# Designing a minibinder for an Oligoflexus RusA-family endodeoxyribonuclease

A tryptophan on a strand is the most distinctive feature of this site: a broad aromatic surface, with an acidic residue and prolines nearby. The target is a RusA family crossover junction endodeoxyribonuclease from Oligoflexus, possibly one domain of it. Enzymes of this family cut the four-way DNA junctions formed during recombination.

Target sequence: MKRSPARNADRAQINVERQSVDTTKFTIPIEPEGKKEARRTRGGHVFKHPDTRKRMDEIAESICSQYQGELLRGPLQVLIVAYRSRPKSKPKAVYVDVKPDWDNISKLVCDAATQSGVLWDDDCQIVDGRSIKLYAPPGEPGWIELFVRRHPAATLSKQAAAVSTEALWDTMYVA

Starting binder, 63 residues: SIEEIAEIFLFLLKNKLASKEELKKMFKEILDLAEKNGEIGIRSNFLQEVSDEYPEFFFDYFF

Predicted structure:
Amino acid sequence: MKRSPARNADRAQINVERQSVDTTKFTIPIEPEGKKEARRTRGGHVFKHPDTRKRMDEIAESICSQYQGELLRGPLQVLIVAYRSRPKSKPKAVYVDVKPDWDNISKLVCDAATQSGVLWDDDCQIVDGRSIKLYAPPGEPGWIELFVRRHPAATLSKQAAAVSTEALWDTMYVA
Amino acid sequence: SIEEIAEIFLFLLKNKLASKEELKKMFKEILDLAEKNGEIGIRSNFLQEVSDEYPEFFFDYFF
Repeated sequence: MKRSPARNADRAQINVERQSVDTTKFTIPIEPEGKKEARRTRGGHVFKHPDTRKRMDEIAESICSQYQGELLRGPLQVLIVAYRSRPKSKPKAVYVDVKPDWDNISKLVCDAATQSGVLWDDDCQIVDGRSIKLYAPPGEPGWIELFVRRHPAATLSKQAAAVSTEALWDTMYVA
Repeated sequence: SIEEIAEIFLFLLKNKLASKEELKKMFKEILDLAEKNGEIGIRSNFLQEVSDEYPEFFFDYFF
């Protein structure tokens, strides 16, 4: 039976991993419009507008064409920066405080990422996500930036799995 | 101007003439100023080139 000589190495590995995560980024040259004008019906029925389907397919294709890594597994942190094309009526606004809603944009992007089949298994893996709605620079089209990385706390969960339950309780200093 | 600062940033980035920490500080300053001024001085190529090279700067700024 092997003795575990790696106790010191496990501690060093755990500490180093807390500080370093790789970030994957996608530039998606697609206007961050929800299909809000097309998604509503007068009867309250959910209507899947063809433009919404097309836009989701375009986002998924963009992700697929840019990603060369392995499927991301485990807890993920996601940032979506949506740059909406700037209307002439808002020459100095920074934040987009009109439709589409930030959660509709986030859902579309995350559903498209899942549909791509290359990035993650399911967007339920996103344990910490944020979306920001900004205006693009004047005179420029809108676009979407998607950032993905393993959640830093996933390193802590790995650390906990490597330490016995009894050792973990001892380090918590229960008096 | 923000445009001039952004051009200096991209020059430093492309030619590897500044450390990552120096560039991160400049990035924050550029975005803070752009927020104050309504983004007049930032172009899409600046944002995309930075996100290509240092995507973690966006996590650090927006999270």

Nobody has measured binding here; every structure and every outcome below is computed by a structure prediction model.

The tryptophan is target Trp143. Around it, target strands offer an apolar patch (Val78, Leu79, Val81, Ile132, Leu134, Phe147) edged by the basic residues Lys25, Arg130 and Arg149. Target loops add Thr23, Tyr95 and Pro137. In the starting model, binder helix 3 lies by Trp143 and Lys25, while helix 4 and the C-terminal Phe63 cover the apolar patch. This starting design is the first reference.

## 1. E39N, S44T and F62Y

Three mutations come together. Binder Glu39, in a loop, only grazes target Arg86, Val94 and Pro138. Ser44, on helix 3, hydrogen-bonds to target Glu140 and rests against Trp143. Phe62, on helix 4, covers target Leu79, Val81, Ile132 and Leu134, and its backbone hydrogen-bonds to Arg130. The design is strongly disfavored by the calculation, and the reference stands. The model finds no reliable placement for the binder, so there are no new contacts to read, and the three effects cannot be separated.

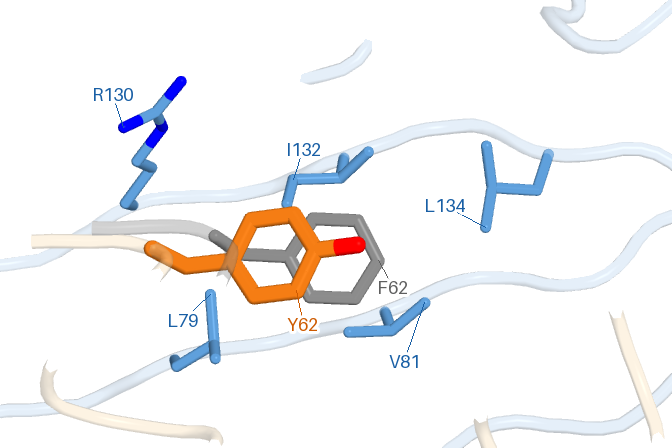
F62Y, with the old side chain in gray, the new one in orange, and target residues Leu79, Val81, Arg130, Ile132 and Leu134 in blue. Here and below, any dashes link polar atoms that lie close in one sampled model; some don't hold up in repeat predictions, and the text doesn't count them.

## 2. F59I

Binder Phe59 sits mid-patch on helix 4, touching target Thr23, Gln77, Val78, Leu79, Phe147, Val148 and Arg149. Here it becomes isoleucine, alone. The calculation strongly disfavors the change, and the reference is kept. The predicted complex loses its definition. Isoleucine is smaller and has no ring, so it probably fills less of the patch in this particular setting.

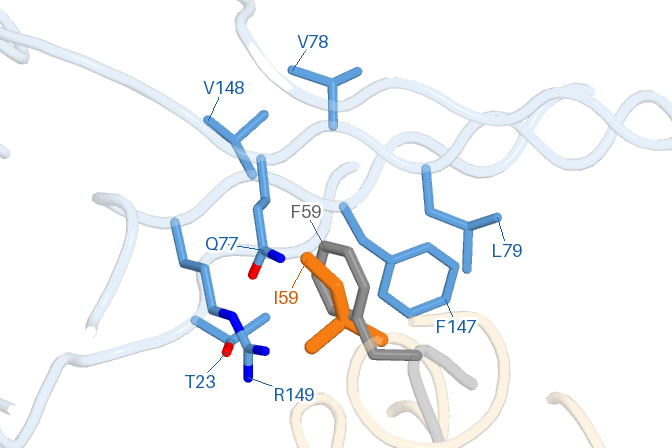
F59I beside target residues Thr23, Gln77, Val78, Leu79, Phe147, Val148 and Arg149.

## 3. E39K

Binder Glu39 returns as a single mutation, now to lysine. Its contacts with target Arg86, Val94 and Pro138 are slight. Even so, this design is strongly disfavored by the calculation, and it is not carried forward. No dependable interface is predicted. Swapping a negative charge for a positive one near target Arg86 may contribute, though such light contacts explain little of so large an effect.

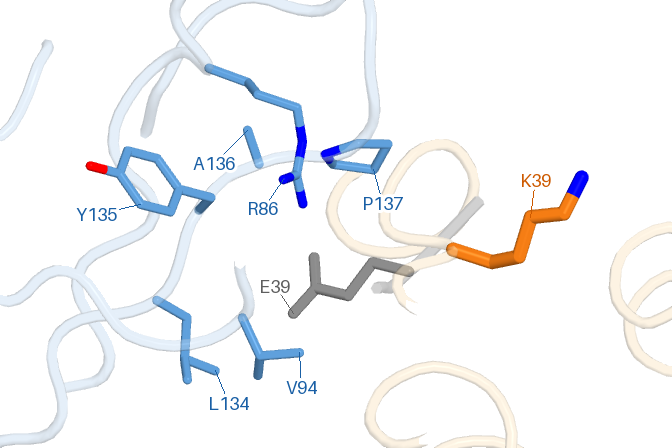
E39K laid onto the earlier design's pose, near target residues Arg86, Val94, Leu134, Tyr135, Ala136 and Pro137.

## 4. F58Y

Binder Phe58, on helix 4, rests against target Phe147. The mutation to tyrosine keeps the ring and adds a hydroxyl. By the calculation it is strongly disfavored, so Phe58 stays. The model no longer commits to a binding arrangement. A likely reason is that the added polar group suits an apolar neighborhood poorly.

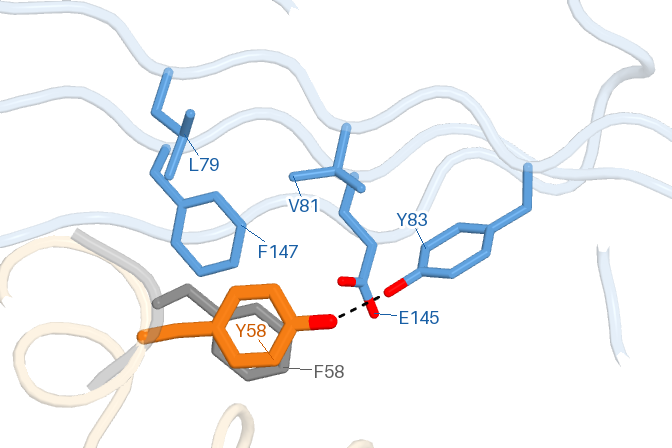
F58Y with target residues Leu79, Val81, Tyr83, Glu145 and Phe147.

## 5. E56D

Binder Glu56, on helix 4, makes only marginal contact with target Thr23. Aspartate keeps the negative charge on a shorter side chain. This mutation is favored by the calculation, by a plain margin, and the design carrying E56D becomes the reference. Asp56 now hydrogen-bonds to target Thr23, while neighboring Pro55 gives up its contact with target Lys25. The shorter acid probably suits the polar threonine better.

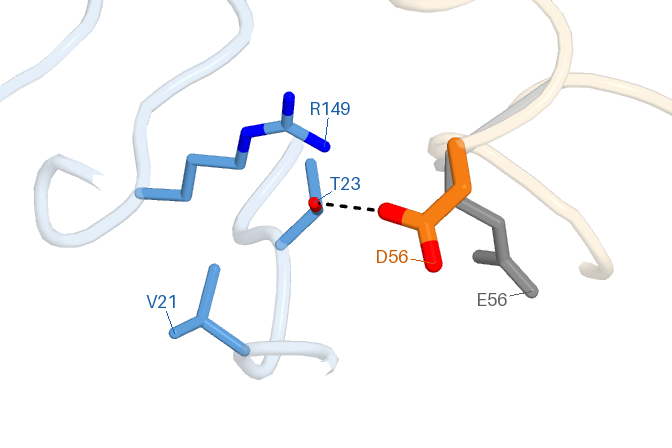
E56D with target residues Val21, Thr23 and Arg149.

## 6. I40V, F58L and F59I

On the new reference, three binder residues are trimmed. Ile40, on helix 3, lies against target Lys92; Phe58 covers Phe147; Phe59 spans the patch from Thr23 to Arg149. Together the mutations are strongly disfavored by the calculation, and all three are dropped. Val40 and Leu58 keep their contacts, but Ile59 loses target Thr23, Val78 and Val148. Binder Asp60 gains a salt bridge with Arg149, while Ser44 loses its backbone hydrogen bond to Glu140 and Leu47 leaves Trp143. Lost apolar and aromatic coverage may be to blame, but no single mutation can be.

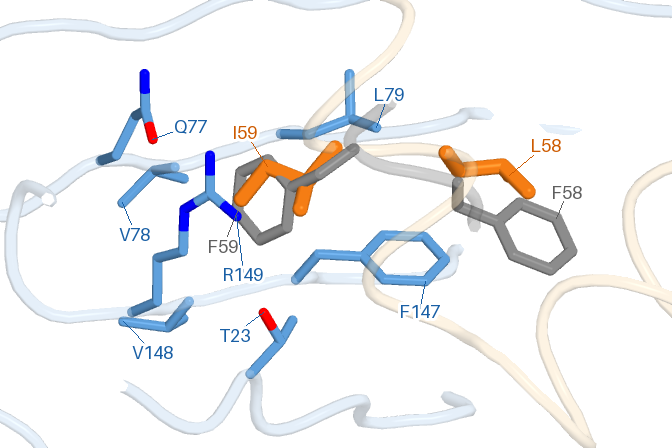
F59I and F58L with target residues Thr23, Gln77, Val78, Leu79, Phe147, Val148 and Arg149.

## 7. F59I, F62Y and F63H

This design changes three aromatic residues at the binder's C-terminal end. Phe59 and Phe62 cover the apolar patch; Phe63 touches target Gln77, Val78, Leu79, Gly129 and Arg130, and its backbone hydrogen-bonds to Arg130. The set is strongly disfavored by the calculation, leaving the reference unchanged. The predicted interface dissolves. Less apolar surface and more polarity could account for it, but the share of each mutation is unknown.

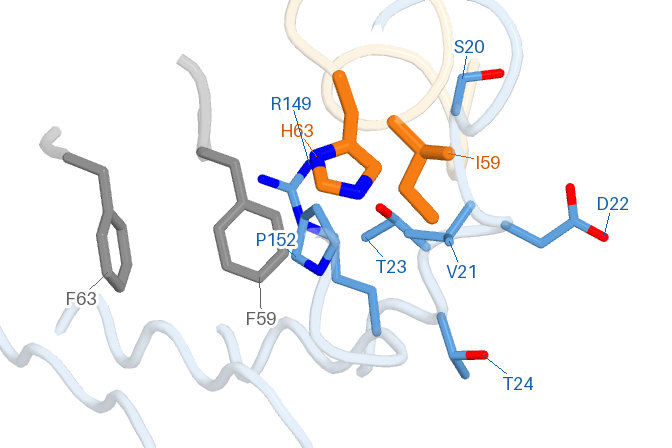
F59I and F63H laid onto the earlier design's pose, with target residues Ser20, Val21, Asp22, Thr23, Thr24, Arg149 and Pro152.

## 8. G38A, L47M and F59K

Binder Gly38 brushes the target loop from Pro91 to Val94 and Arg86. Leu47, on helix 3, packs against target Tyr83 and Trp143, and Phe59 again holds the patch. The calculation strongly disfavors this combination, which is discarded. No trustworthy contacts remain. Lysine brings a positive charge to an apolar surface beside target Arg149, a plausible problem, though the other two mutations may matter as well.

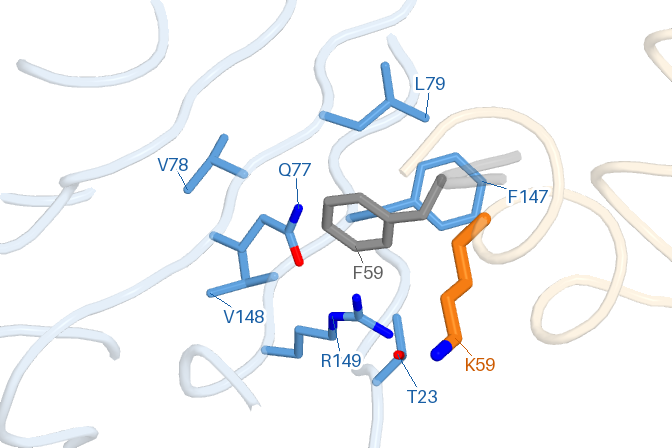
F59K with target residues Thr23, Gln77, Val78, Leu79, Phe147, Val148 and Arg149.

## 9. R43F

Binder Arg43, on helix 3, forms a salt bridge with target Glu140 and hydrogen-bonds to the backbone of Pro138. Phenylalanine replaces it. The outcome is strongly disfavored by the calculation, and Arg43 is retained. Phe43 merely skims target Pro137, while binder Ser44 picks up Pro137 and loses its backbone hydrogen bond to Glu140. The uncharged ring cannot replace the salt bridge, which probably matters here.

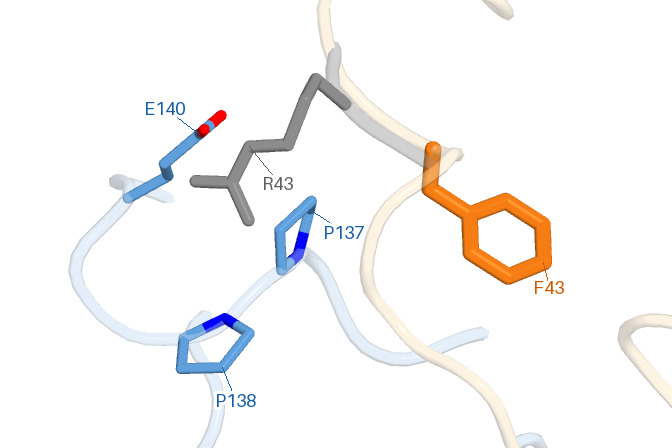
R43F with target residues Pro137, Pro138 and Glu140.

## 10. S44N

Binder Ser44 hydrogen-bonds to target Glu140 through both backbone and side chain, and touches Trp143. Asparagine is polar too, but larger. Tested alone, it is strongly disfavored by the calculation, so the serine remains. The binder shifts: Asn44 meets target Pro137 instead, Glu35 loses Tyr95, and Leu47 leaves Tyr83. New contacts appear as well, including a salt bridge between binder Asp60 and target Arg149. The extra bulk may push the binder out of place.

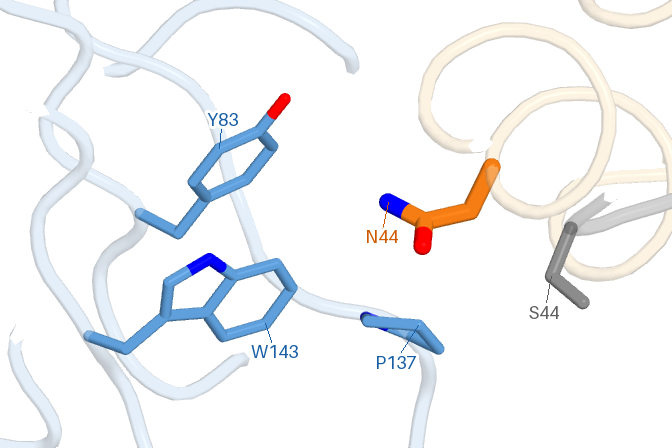
S44N, with the old binder laid onto the new pose, near target residues Tyr83, Pro137 and Trp143.

## 11. D52Y

Binder Asp52, on helix 3, forms a salt bridge with target Lys25. Tyrosine puts an aromatic ring there and removes the charge. This, too, is strongly disfavored by the calculation, and the reference keeps its aspartate. The model cannot settle the complex. Losing the negative partner of Lys25 is the simplest explanation.

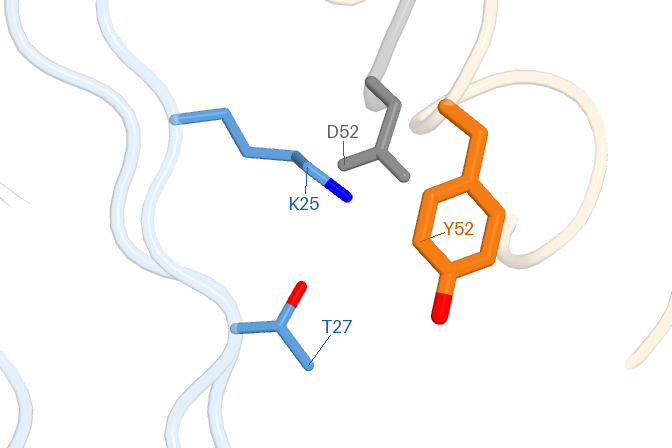
D52Y with target residues Lys25 and Thr27.

## 12. N37Q, G38W and F63Y

Binder Asn37 grazes target Lys92, Gly38 skims the same loop, and Phe63 covers the strand edge from Gln77 to Arg130. All three change at once. The design is strongly disfavored by the calculation and goes no further. Yet Trp38 packs against target Pro91 and Lys92, and Tyr63 hydrogen-bonds to Asp128 and to the backbone of Val78, Asp128 and Gly129. The binder shifts, and Glu35 loses Tyr95. These contacts do not explain the result; added hydrogen bonds evidently do not guarantee a better prediction.

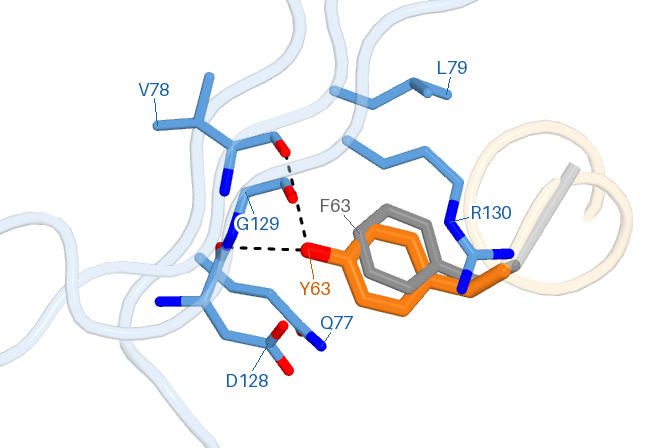
F63Y with target residues Gln77, Val78, Leu79, Asp128, Gly129 and Arg130.

## 13. I40V, F59I and F62Y

Binder Ile40 lies on target Lys92, while Phe59 and Phe62 cover the apolar patch. The first two are trimmed and the third gains a hydroxyl. As a set, the mutations are favored by the calculation, again plainly, and all three join E56D in the new reference. The binder settles differently. Val40 reaches target Arg86, Lys92 and Pro138; Ile59 keeps Thr23, Leu79 and Arg149; Tyr62 keeps Leu79, Ile132 and the backbone hydrogen bond to Arg130. Glu35 loses Tyr95, and Asp56 comes close to the like-charged Asp22. The contacts do not clearly explain the gain, and no one mutation earns the credit.

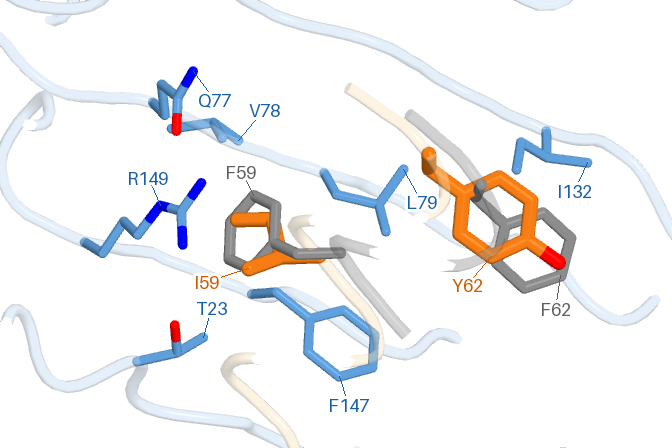
F59I and F62Y with target residues Thr23, Gln77, Val78, Leu79, Ile132, Phe147 and Arg149.

## 14. E35I, S44N and F58L

In the shifted reference, binder Glu35 on helix 2 touches target Val94, Ser44 touches Pro137, and Phe58 covers Leu79 and Phe147. Changing all three is strongly disfavored by the calculation, and none is kept. The interface is no longer predicted with any certainty. Leucine's missing ring may weaken the cover over Phe147, but the design cannot isolate that.

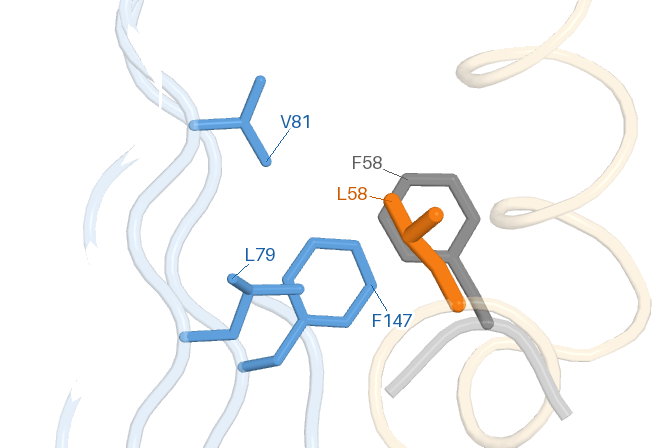
F58L with target residues Leu79, Val81 and Phe147.

## 15. F63W

Binder Phe63 touches target Gln77, Val78, Asp128, Gly129 and Arg130. Tryptophan offers a larger ring system. The calculation strongly disfavors it, and Phe63 stays. Trp63 holds most of those contacts, adds Leu79 and hydrogen-bonds to Asp128, but leaves Val78. The contacts alone would not predict this loss; the extra size may simply fit poorly.

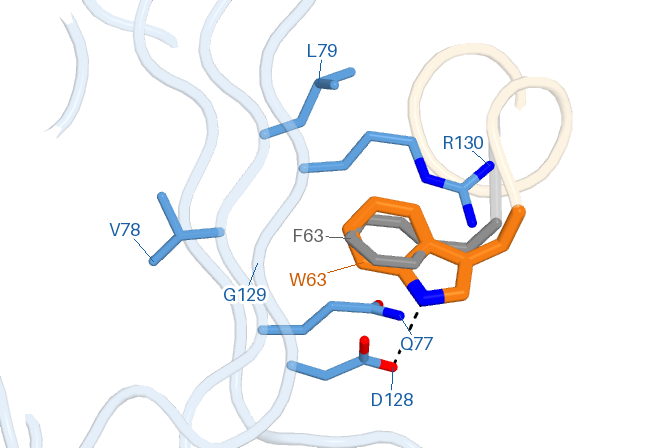
F63W, with the old binder laid onto the new pose, near target residues Gln77, Val78, Leu79, Asp128, Gly129 and Arg130.

## 16. F63H

The same binder phenylalanine, with the same target neighbors, becomes histidine. This mutation is strongly disfavored by the calculation, and the reference is unchanged. The binder has no well-defined seat in the model. Histidine's ring is smaller and more polar, so it probably makes a weaker apolar contact.

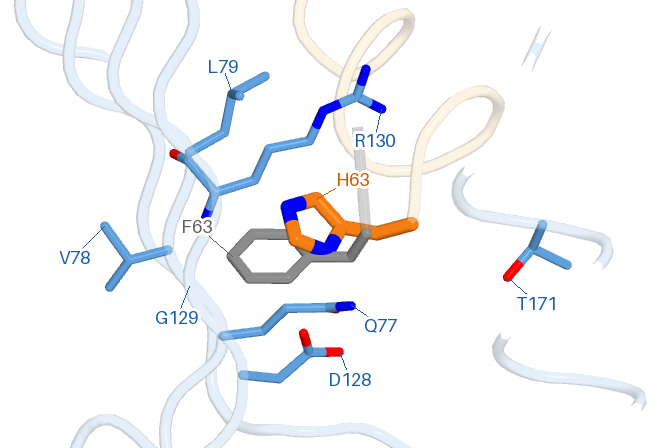
F63H with target residues Gln77, Val78, Leu79, Asp128, Gly129, Arg130 and Thr171.

## 17. E35V, S44V and I59S

Binder Glu35 touches target Val94, Ser44 touches Pro137, and Ile59 packs against Thr23, Leu79 and Arg149. Two polar residues become valine, while the apolar one becomes serine. The exchange is strongly disfavored by the calculation, and the reference holds. No stable arrangement emerges. Small, polar Ser59 probably gives up apolar contact, though the valines may contribute.

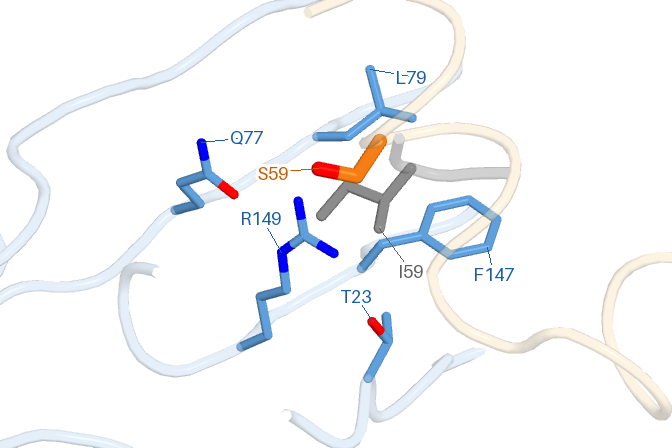
I59S laid onto the earlier design's pose, with target residues Thr23, Gln77, Leu79, Phe147 and Arg149.

## 18. R43Y, Y62K and F63S

Binder Arg43 now lies against target Val94, Tyr62 against Leu79 and Ile132, and Phe63 along the strand edge. All three are replaced. The result is strongly disfavored by the calculation, and nothing carries over. The complex is left unresolved. Two aromatic rings disappear from a largely apolar area and a positive charge arrives, a reasonable but unseparated cause.

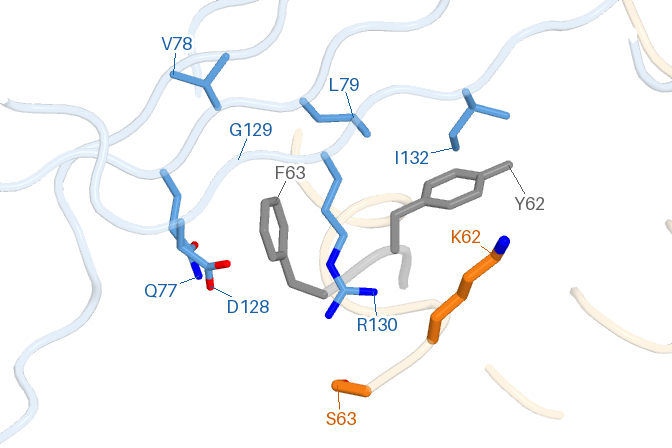
F63S and Y62K laid onto the earlier design's pose, with target residues Gln77, Val78, Leu79, Asp128, Gly129, Arg130 and Ile132.

## 19. E35I

Binder Glu35, touching target Val94, becomes isoleucine with nothing else altered. It is strongly disfavored by the calculation, so Glu35 remains. Ile35 makes only faint contact with target Val94, Tyr95 and Leu134. The binder shifts, and Ser44 regains Glu140 and Trp143 while losing Pro137; Arg43 loses Val94. Since contacts are both won and lost, they do not explain the size of the effect.

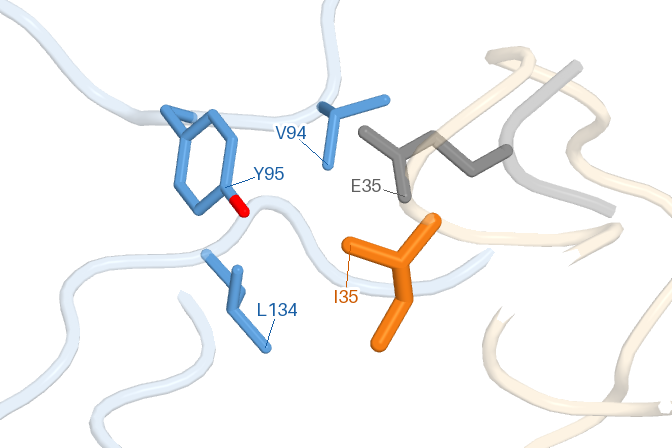
E35I, with the old binder laid onto the new pose, near target residues Val94, Tyr95 and Leu134.

## The best design and what the target wants

The overall best is the reference from design 13, carrying I40V, E56D, F59I and F62Y. The calculation favors it over the starting design by a large margin.

Final binder: SIEEIAEIFLFLLKNKLASKEELKKMFKEILDLAEKNGEVGIRSNFLQEVSDEYPDFFIDYYF

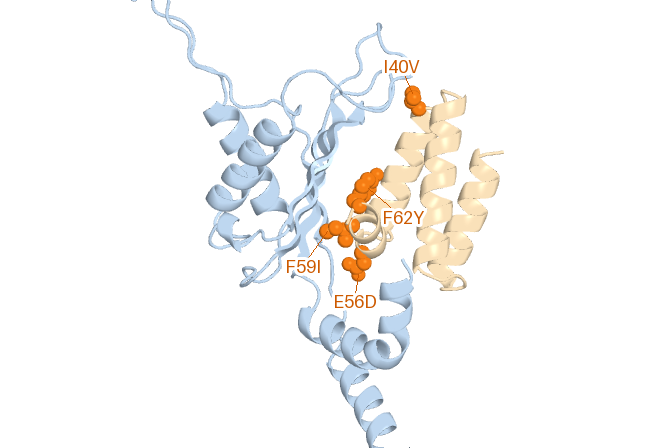
The whole final complex, with the target in pale blue, the binder in pale orange, and the side chains that differ from the start as orange spheres.

The predictions favor a binder that meets the target's apolar strands with helix 4 and its basic edge with acids. Position 52 wants a negative charge for target Lys25; tyrosine fails there. Position 56 favors aspartate, which hydrogen-bonds to Thr23, though its closeness to Asp22 is a possible weakness. Asp60, never varied, pairs with Arg149 in the final model.

Over the patch, position 58 favors phenylalanine: tyrosine fails alone, and leucine fails only in company. Position 63 also favors phenylalanine, since tryptophan and histidine each fail alone. Position 59 depends on its surroundings: isoleucine fails alone in the starting design but belongs to the best one, while lysine and serine appear only in disfavored sets. Position 62 accepts tyrosine in the best design; lysine there is suspect, not proven harmful.

Around the rim, the predictions favor keeping Glu35, Glu39, Arg43 and Ser44, each of which has a disfavored single mutation. The contacts explain Glu35 and Glu39 poorly, so those are observations more than rules. Above all, avoid judging a mutation by its new contacts alone: Trp63 gains a hydrogen bond and is still disfavored. Retest substitutions when the binder's pose changes, as position 59 shows.